# Reading a nanobody interface on CheD

A tryptophan on a helix is the landmark of this site on CheD, a probable chemoreceptor glutamine deamidase from bacteria. The site also offers helical lysines, nonpolar side chains and a loop bearing arginines. The binder is a nanobody of 122 residues. All structures and binding outcomes here come from computation, and none has been measured.

Target sequence: MSDLILGIGEYGVSKTPGSMVKTYALGSCVAVTMYEPNLKIAGMVHVALPESKLNTAKGEQCPGYFADLGVPLLFKEMVRLGCHARGRGLVVKMLGGAAVMAGNDTFNIGKRNILAVKKILWKLGMGPVAEDVGANYSRTVSLHVDTGLVNVSCPGRGQWQI

Starting nanobody: DVQLVESGGGLVQAGGSLRLSCAASGFTFSYFPTYWGRQAPGKGREWVSGVLGDGSQTAYASSVKGRFTISRDNAKNTLYLQMNNLKPEDTALYYCARDDFDVETAEFYSYWGQGTQVTVSS

Modelled complex:
Amino acid sequence: MSDLILGIGEYGVSKTPGSMVKTYALGSCVAVTMYEPNLKIAGMVHVALPESKLNTAKGEQCPGYFADLGVPLLFKEMVRLGCHARGRGLVVKMLGGAAVMAGNDTFNIGKRNILAVKKILWKLGMGPVAEDVGANYSRTVSLHVDTGLVNVSCPGRGQWQI
Amino acid sequence: DVQLVESGGGLVQAGGSLRLSCAASGFTFSYFPTYWGRQAPGKGREWVSGVLGDGSQTAYASSVKGRFTISRDNAKNTLYLQMNNLKPEDTALYYCARDDFDVETAEFYSYWGQGTQVTVSS
Repeated sequence: MSDLILGIGEYGVSKTPGSMVKTYALGSCVAVTMYEPNLKIAGMVHVALPESKLNTAKGEQCPGYFADLGVPLLFKEMVRLGCHARGRGLVVKMLGGAAVMAGNDTFNIGKRNILAVKKILWKLGMGPVAEDVGANYSRTVSLHVDTGLVNVSCPGRGQWQI
Repeated sequence: DVQLVESGGGLVQAGGSLRLSCAASGFTFSYFPTYWGRQAPGKGREWVSGVLGDGSQTAYASSVKGRFTISRDNAKNTLYLQMNNLKPEDTALYYCARDDFDVETAEFYSYWGQGTQVTVSS
């Protein structure tokens, strides 16, 4: 299988030509994409919660679950594969953080995830060049390894790119 | 030898204004986002406001949004915080900071100044 499919709390990087890095049905979770356009290195993390201090055992098992662990670890993997050590030239985008269910919205988890991801990115010296965050619909996200284009789809709303 | 030196603090009455400055040296200032934090007596550190290295994006804690304005002058290696409509709860030691990330260990560490005291009387 050439595509990299990421579930909740997972992160990964692909250099496989013609392939995608994909995650499904973001509700309050946030996907962060990192792309190096010269080397065609594509990475993504599917963040579920803002801070690992909320559950340290889960952070040890699944660090991509938390913004404060997953985003830096994705960046570390990008650097290990050849990206600039300070992230110069990386194209960063963020998607998700919706309020799609009353239960999820009770604690503002989507908004808290969006803020936490932005704070961690800034600590790394980066900001997203594009965002598709908030609102009240789910998002399925595909990052194309060849181009760095990010495709978003939602049942009943169609597809678009950022 | 990263150095961050804050100034501009003082005693001010509620509703007043202050402008804080942070002089940066020992690193290429424009390469790094910088931020203001504060620590009230007996409390932990609170992130207040940040700005990216080129000044293109800023962010604010909800407690100060609309009252405080962060800016930077990369030619002068200086970070600023304009604080308007000050409240007694804004009383704190204010410091400027720059985080760094060690890619080998995936750990953050911080550089910050000694701070400048802001005291808001009611």

Numbering runs sequentially along each chain and follows no antibody scheme. Each round mutates the incumbent, the best design so far, and is judged against it.

## Round 1: Tyr31→Asp

In the binder's CDR1, Tyr31 rests against target Arg88. Is the Tyr31→Asp variant predicted to be worse at binding than the incumbent?

No, it is predicted to be better, and it becomes the incumbent. Asp31 lies against target Arg86 and forms salt bridges with both Arg86 and Arg88. A negative charge probably suits this positive loop better than an aromatic ring does.

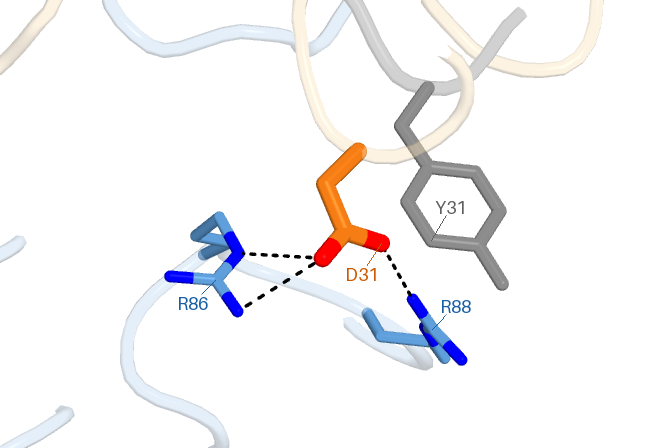
Tyr31→Asp, with the old side chain in gray, the new one in orange, and target Arg86 and Arg88 in blue. These views use one predicted model apiece and draw its polar contacts as dashes; the text follows the consensus of the predictions, so the two can differ.

## Round 2: Asp31→Glu

Binder Asp31 now pairs with target Arg86 and Arg88. What happens to binding in the Asp31→Glu variant?

It is predicted to stay about the same, so Asp31 remains. Glutamate makes the same contacts, which suggests that charge matters more here than side-chain length.

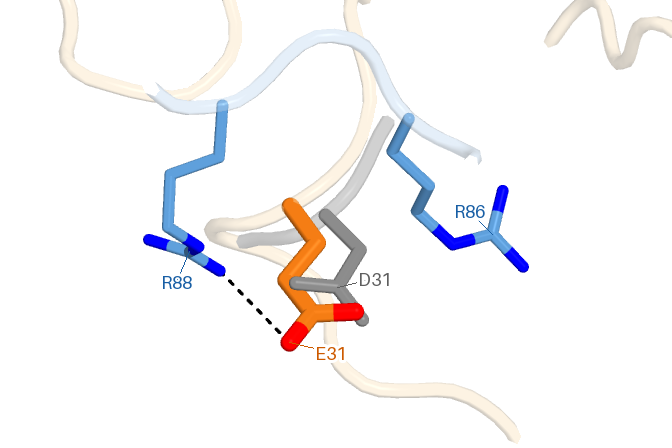
Asp31→Glu beside target Arg86 and Arg88.

## Round 3: Gly50→Pro

Gly50, in the binder's CDR2, only grazes target Trp122. Does the Gly50→Pro variant retain less predicted affinity than the incumbent?

No, it is predicted to hold more, and the mutation is carried forward. Pro50 sits against Trp122, plausibly giving the indole ring a nonpolar surface that glycine lacks. Contacts seen in the starting design also return: binder Trp47 meets target Lys119, and binder Asp99 forms a salt bridge with target Lys123.

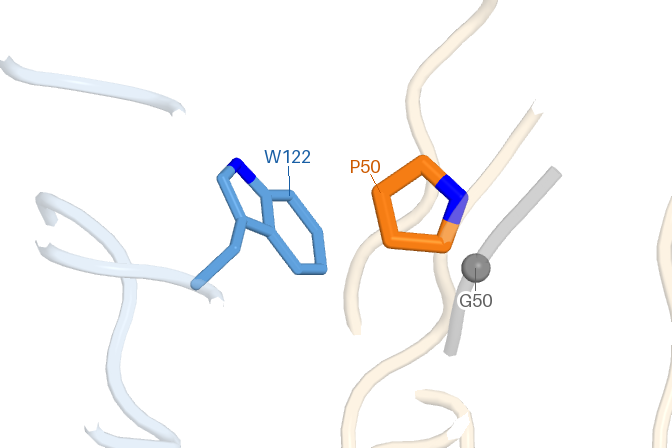
Gly50→Pro beside target Trp122.

## Round 4: Leu52→Tyr

Leu52, also in CDR2, lies against target Trp122, Gly125 and Met126. True or false: with Leu52→Tyr, the nanobody is no longer expected to bind as well as the incumbent.

True, its predicted binding is far weaker, and Leu52 stays. Tyr52 keeps those neighbors and adds hydrogen bonds to Trp122 and the Met126 backbone, but binder Gln57 loses its hold on target Gly127 and Pro128. The larger ring may displace Gln57 at a cost that the new bonds cannot repay.

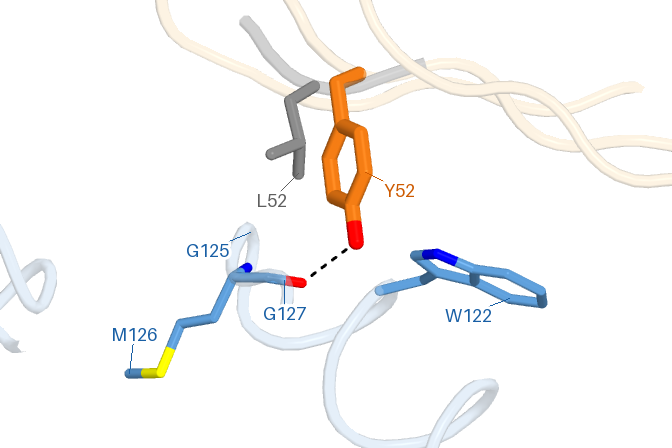
Leu52→Tyr with target Trp122, Gly125, Met126 and Gly127.

## Round 5: Ala106→Trp

In the binder's CDR3, Ala106 makes only glancing contact with target Leu73 and Lys76. Is Ala106→Trp positive, negative or null for predicted affinity?

Strongly negative, most likely, so Ala106 is kept. Trp106 presses on target Pro72, Leu73 and Lys76, but other contacts disappear: binder Leu52 with target Gly125, the salt bridge from binder Asp99 to target Lys123, and the hydrogen bond from the binder's Glu104 backbone to target Lys76. Such scattered losses suggest that the bulk shifts how the nanobody sits.

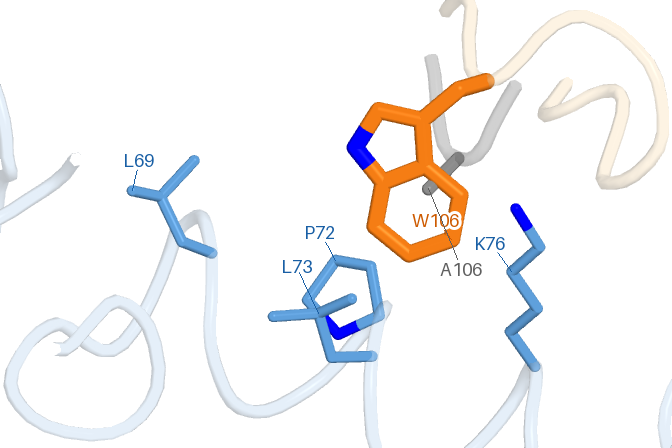
Ala106→Trp with target Leu69, Pro72, Leu73 and Lys76.

## Round 6: Gln57→Tyr

Gln57, in the binder's CDR2, touches target Gly127 and hydrogen-bonds to the backbone of Pro128. Is the Gln57→Tyr variant modelled as worse at binding than the incumbent?

Yes, it is modelled as worse and is set aside. Tyr57 leans on target Trp122 instead. That aromatic contact apparently does not make up for the lost grip on the loop.

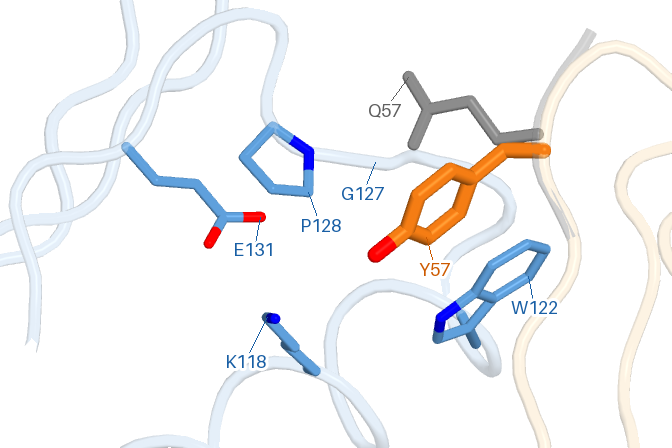
Gln57→Tyr with target Lys118, Trp122, Gly127, Pro128 and Glu131.

## Round 7: Gln57→Leu

The incumbent still has Gln57 against target Gly127 and Pro128. What happens to binding in the Gln57→Leu variant?

It is expected to go down, so glutamine stays. Leu57 still touches Gly127, but its side chain cannot form a hydrogen bond, which is a likely reason for the drop. Binder Phe32 also loses contact with target Arg86.

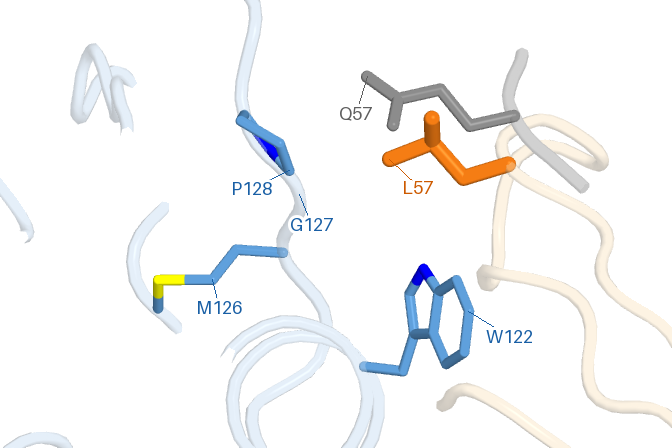
Gln57→Leu with target Trp122, Met126, Gly127 and Pro128.

## Round 8: Asp99→Ser

Asp99, in the binder's CDR3, lies against target Lys123 and forms a salt bridge with it. Does the Asp99→Ser variant retain less computed affinity than the incumbent?

No, its computed affinity is about the same, and the incumbent stands. Ser99 hydrogen-bonds to the backbone of Lys123. Either this offsets the lost salt bridge, or the bridge contributes little in the first place.

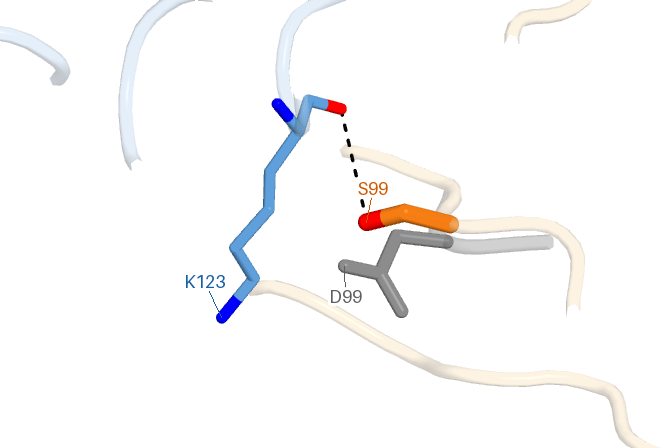
Asp99→Ser beside target Lys123.

## Round 9: Thr58→Tyr

Thr58, in the binder's CDR2, just brushes target Trp122. True or false: with Thr58→Tyr, predicted binding falls short of the incumbent's.

False; the variant is predicted to bind about as well, and Thr58 is retained. Tyr58 makes no lasting contact with the target, so this side chain probably lies outside the working interface.

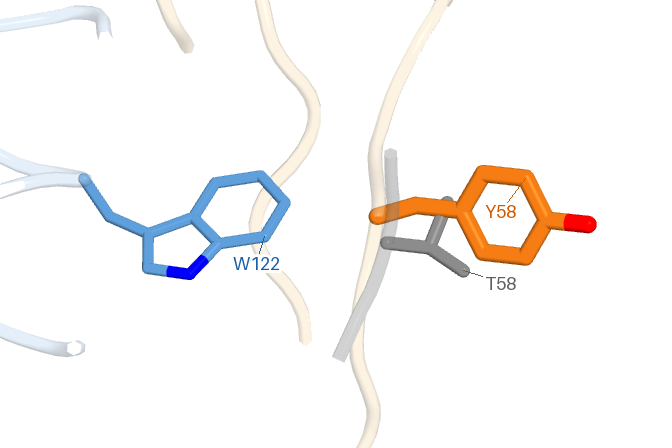
Thr58→Tyr with target Trp122.

## Round 10: Phe108→Leu

Phe108, in the binder's CDR3, nestles against target Pro72, Lys123 and Leu124. How does Phe108→Leu rate for predicted affinity: positive, negative or null?

Negative, most likely, and the mutation is dropped. Leu108 keeps Lys123 and Leu124 but loses Pro72. Although nonpolar, leucine seems too small to span the two helices as the ring does.

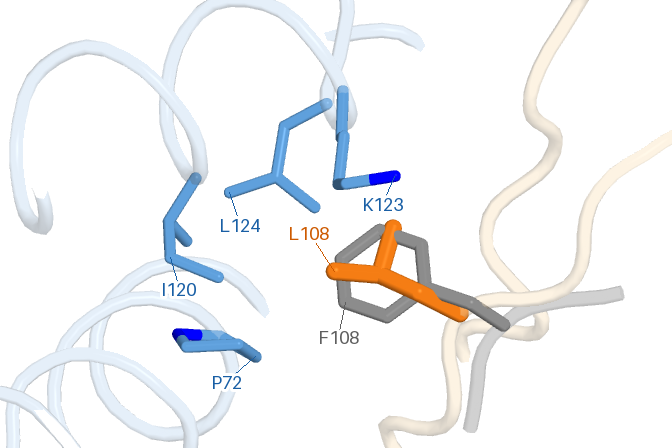
Phe108→Leu with target Pro72, Ile120, Lys123 and Leu124.

## Round 11: Phe108→Val

Binder Phe108 still reaches from target Pro72 to Lys123 and Leu124. Is the Phe108→Val variant predicted to bind worse than the incumbent?

Yes, the prediction is worse, and Phe108 stays. Val108 reaches only Lys123. Binder Ala106 gains contact with target Pro72 and Lys76, but this apparently cannot replace the missing ring.

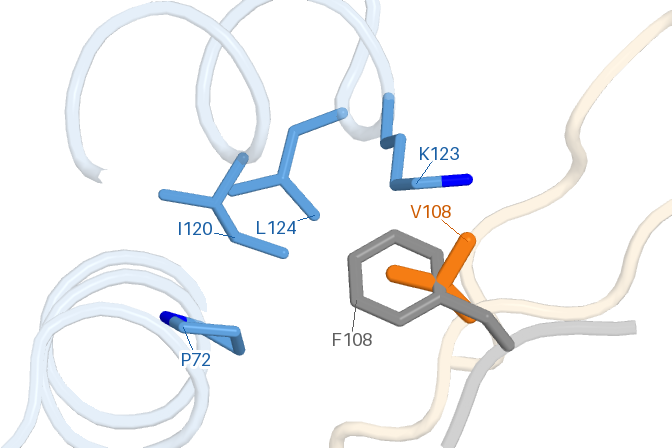
Phe108→Val with target Pro72, Ile120, Lys123 and Leu124.

## Round 12: Leu52→Lys

Binder Leu52 contacts target Trp122, Gly125 and Met126. What happens to binding in the Leu52→Lys variant?

It is predicted to fall, so leucine remains. Lys52 touches Trp122 and Met126 but not Gly125. The likely cost lies in bringing a charge to a largely nonpolar patch with no partner for it.

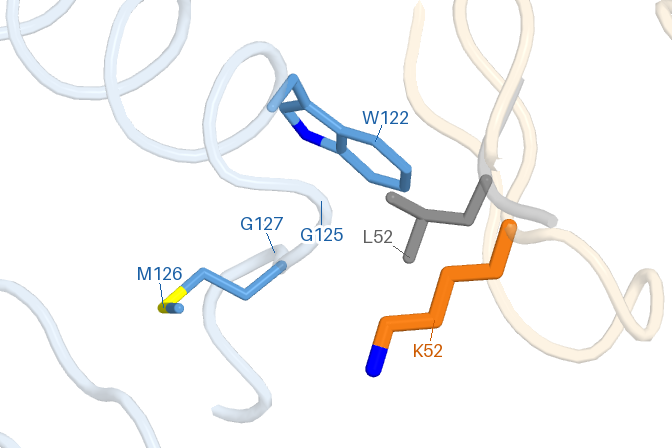
Leu52→Lys with target Trp122, Gly125, Met126 and Gly127.

## Round 13: Gln57→Val

Binder Gln57 rests on target Gly127 and bonds to the Pro128 backbone. Does the Gln57→Val variant retain less modelled affinity than the incumbent?

Yes, it is modelled to retain less and is not kept. Val57 has no stable target contact, probably because it is too short to reach the loop. Packing is also lost between binder Trp47 and target Lys119, and between binder Asp99 and target Lys123.

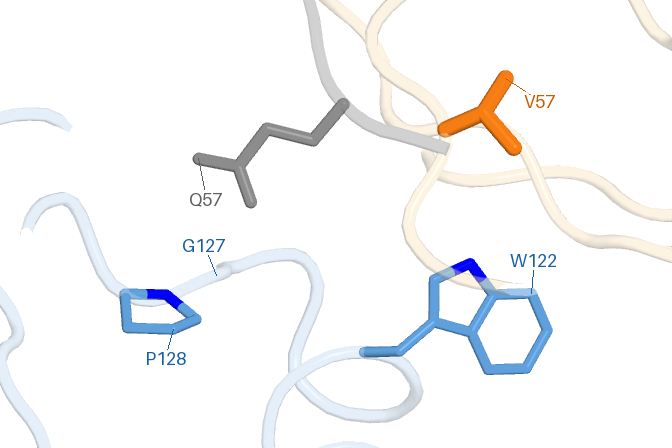
Gln57→Val with target Trp122, Gly127 and Pro128.

## Round 14: Val103→Asp

Val103, in the binder's CDR3, sits on target Lys76 and Val79. True or false: with Val103→Asp, the nanobody is no longer expected to bind as well as the incumbent.

True, it is expected to bind far less well, and Val103 stays. Asp103 touches only Val79 and forms no salt bridge with Lys76. Stripping water from a carboxylate to set it against a nonpolar surface is probably costly.

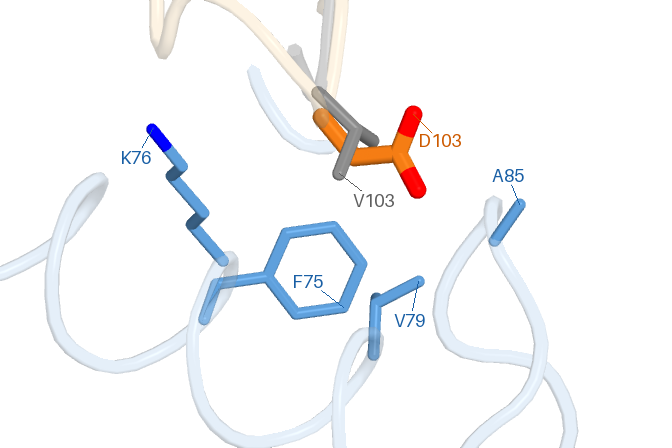
Val103→Asp with target Phe75, Lys76, Val79 and Ala85.

## Round 15: Pro33→Ala

Pro33, in the binder's CDR1, lies against target Gly125. Is Pro33→Ala positive, negative or null for predicted affinity?

Positive, most likely, and the variant becomes the incumbent. Ala33 only skims target Trp122 and Gly125, and binder Leu52 loses its contact with Gly125. The contacts do not explain the gain.

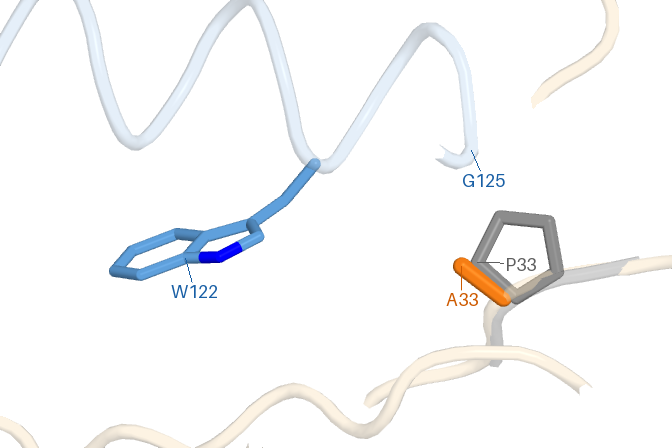
Pro33→Ala beside target Trp122 and Gly125.

## The best design

The best design of the series carries Tyr31→Asp + Gly50→Pro + Pro33→Ala. Its predicted binding is far better than that of the start, and its interface is modelled with moderate confidence.

Final sequence: DVQLVESGGGLVQAGGSLRLSCAASGFTFSDFATYWGRQAPGKGREWVSPVLGDGSQTAYASSVKGRFTISRDNAKNTLYLQMNNLKPEDTALYYCARDDFDVETAEFYSYWGQGTQVTVSS

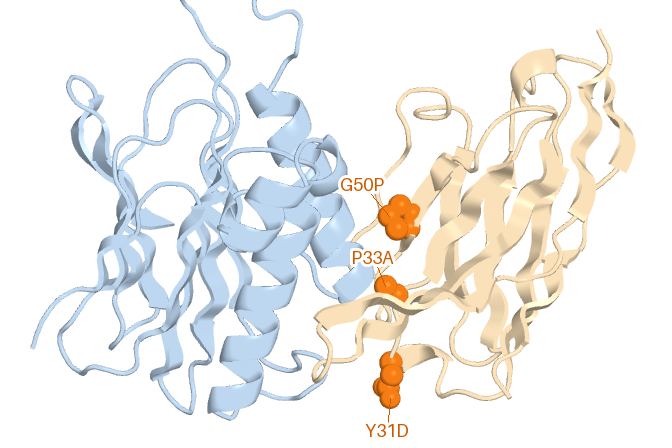
The whole final complex, with the target in pale blue, the binder in pale orange, and the side chains that differ from the start as orange spheres.

## What CheD wants from a binder

The predictions favor an acidic residue at binder position 31, facing the target's arginine loop, with aspartate and glutamate about equal. In the final model Asp31 pairs with target Arg86 alone, which binder Phe32 also touches.

Around target Trp122 and Met126, they favor compact nonpolar side chains, namely binder Pro50 and Leu52, alongside the untested framework contacts of Trp47 and Ala59. Nearby, alanine is preferred to proline at binder position 33. Glutamine is favored at 57, probably for its hydrogen bond to the target's Pro128 backbone, which tyrosine, leucine and valine all lose.

In CDR3, they favor a ring at 108 that spans target Pro72 and Leu124, nonpolar valine at 103 and a small residue at 106. Binder Phe101 and the Glu104 backbone also meet the target, though neither is tested. Serine at binder position 99 and tyrosine at 58 make little difference.

The predictions argue against large aromatics at binder positions 52 and 106, lysine at 52, aspartate at 103 and smaller side chains at 108. They also warn against adding local contacts at the expense of those the rest of the binder already makes.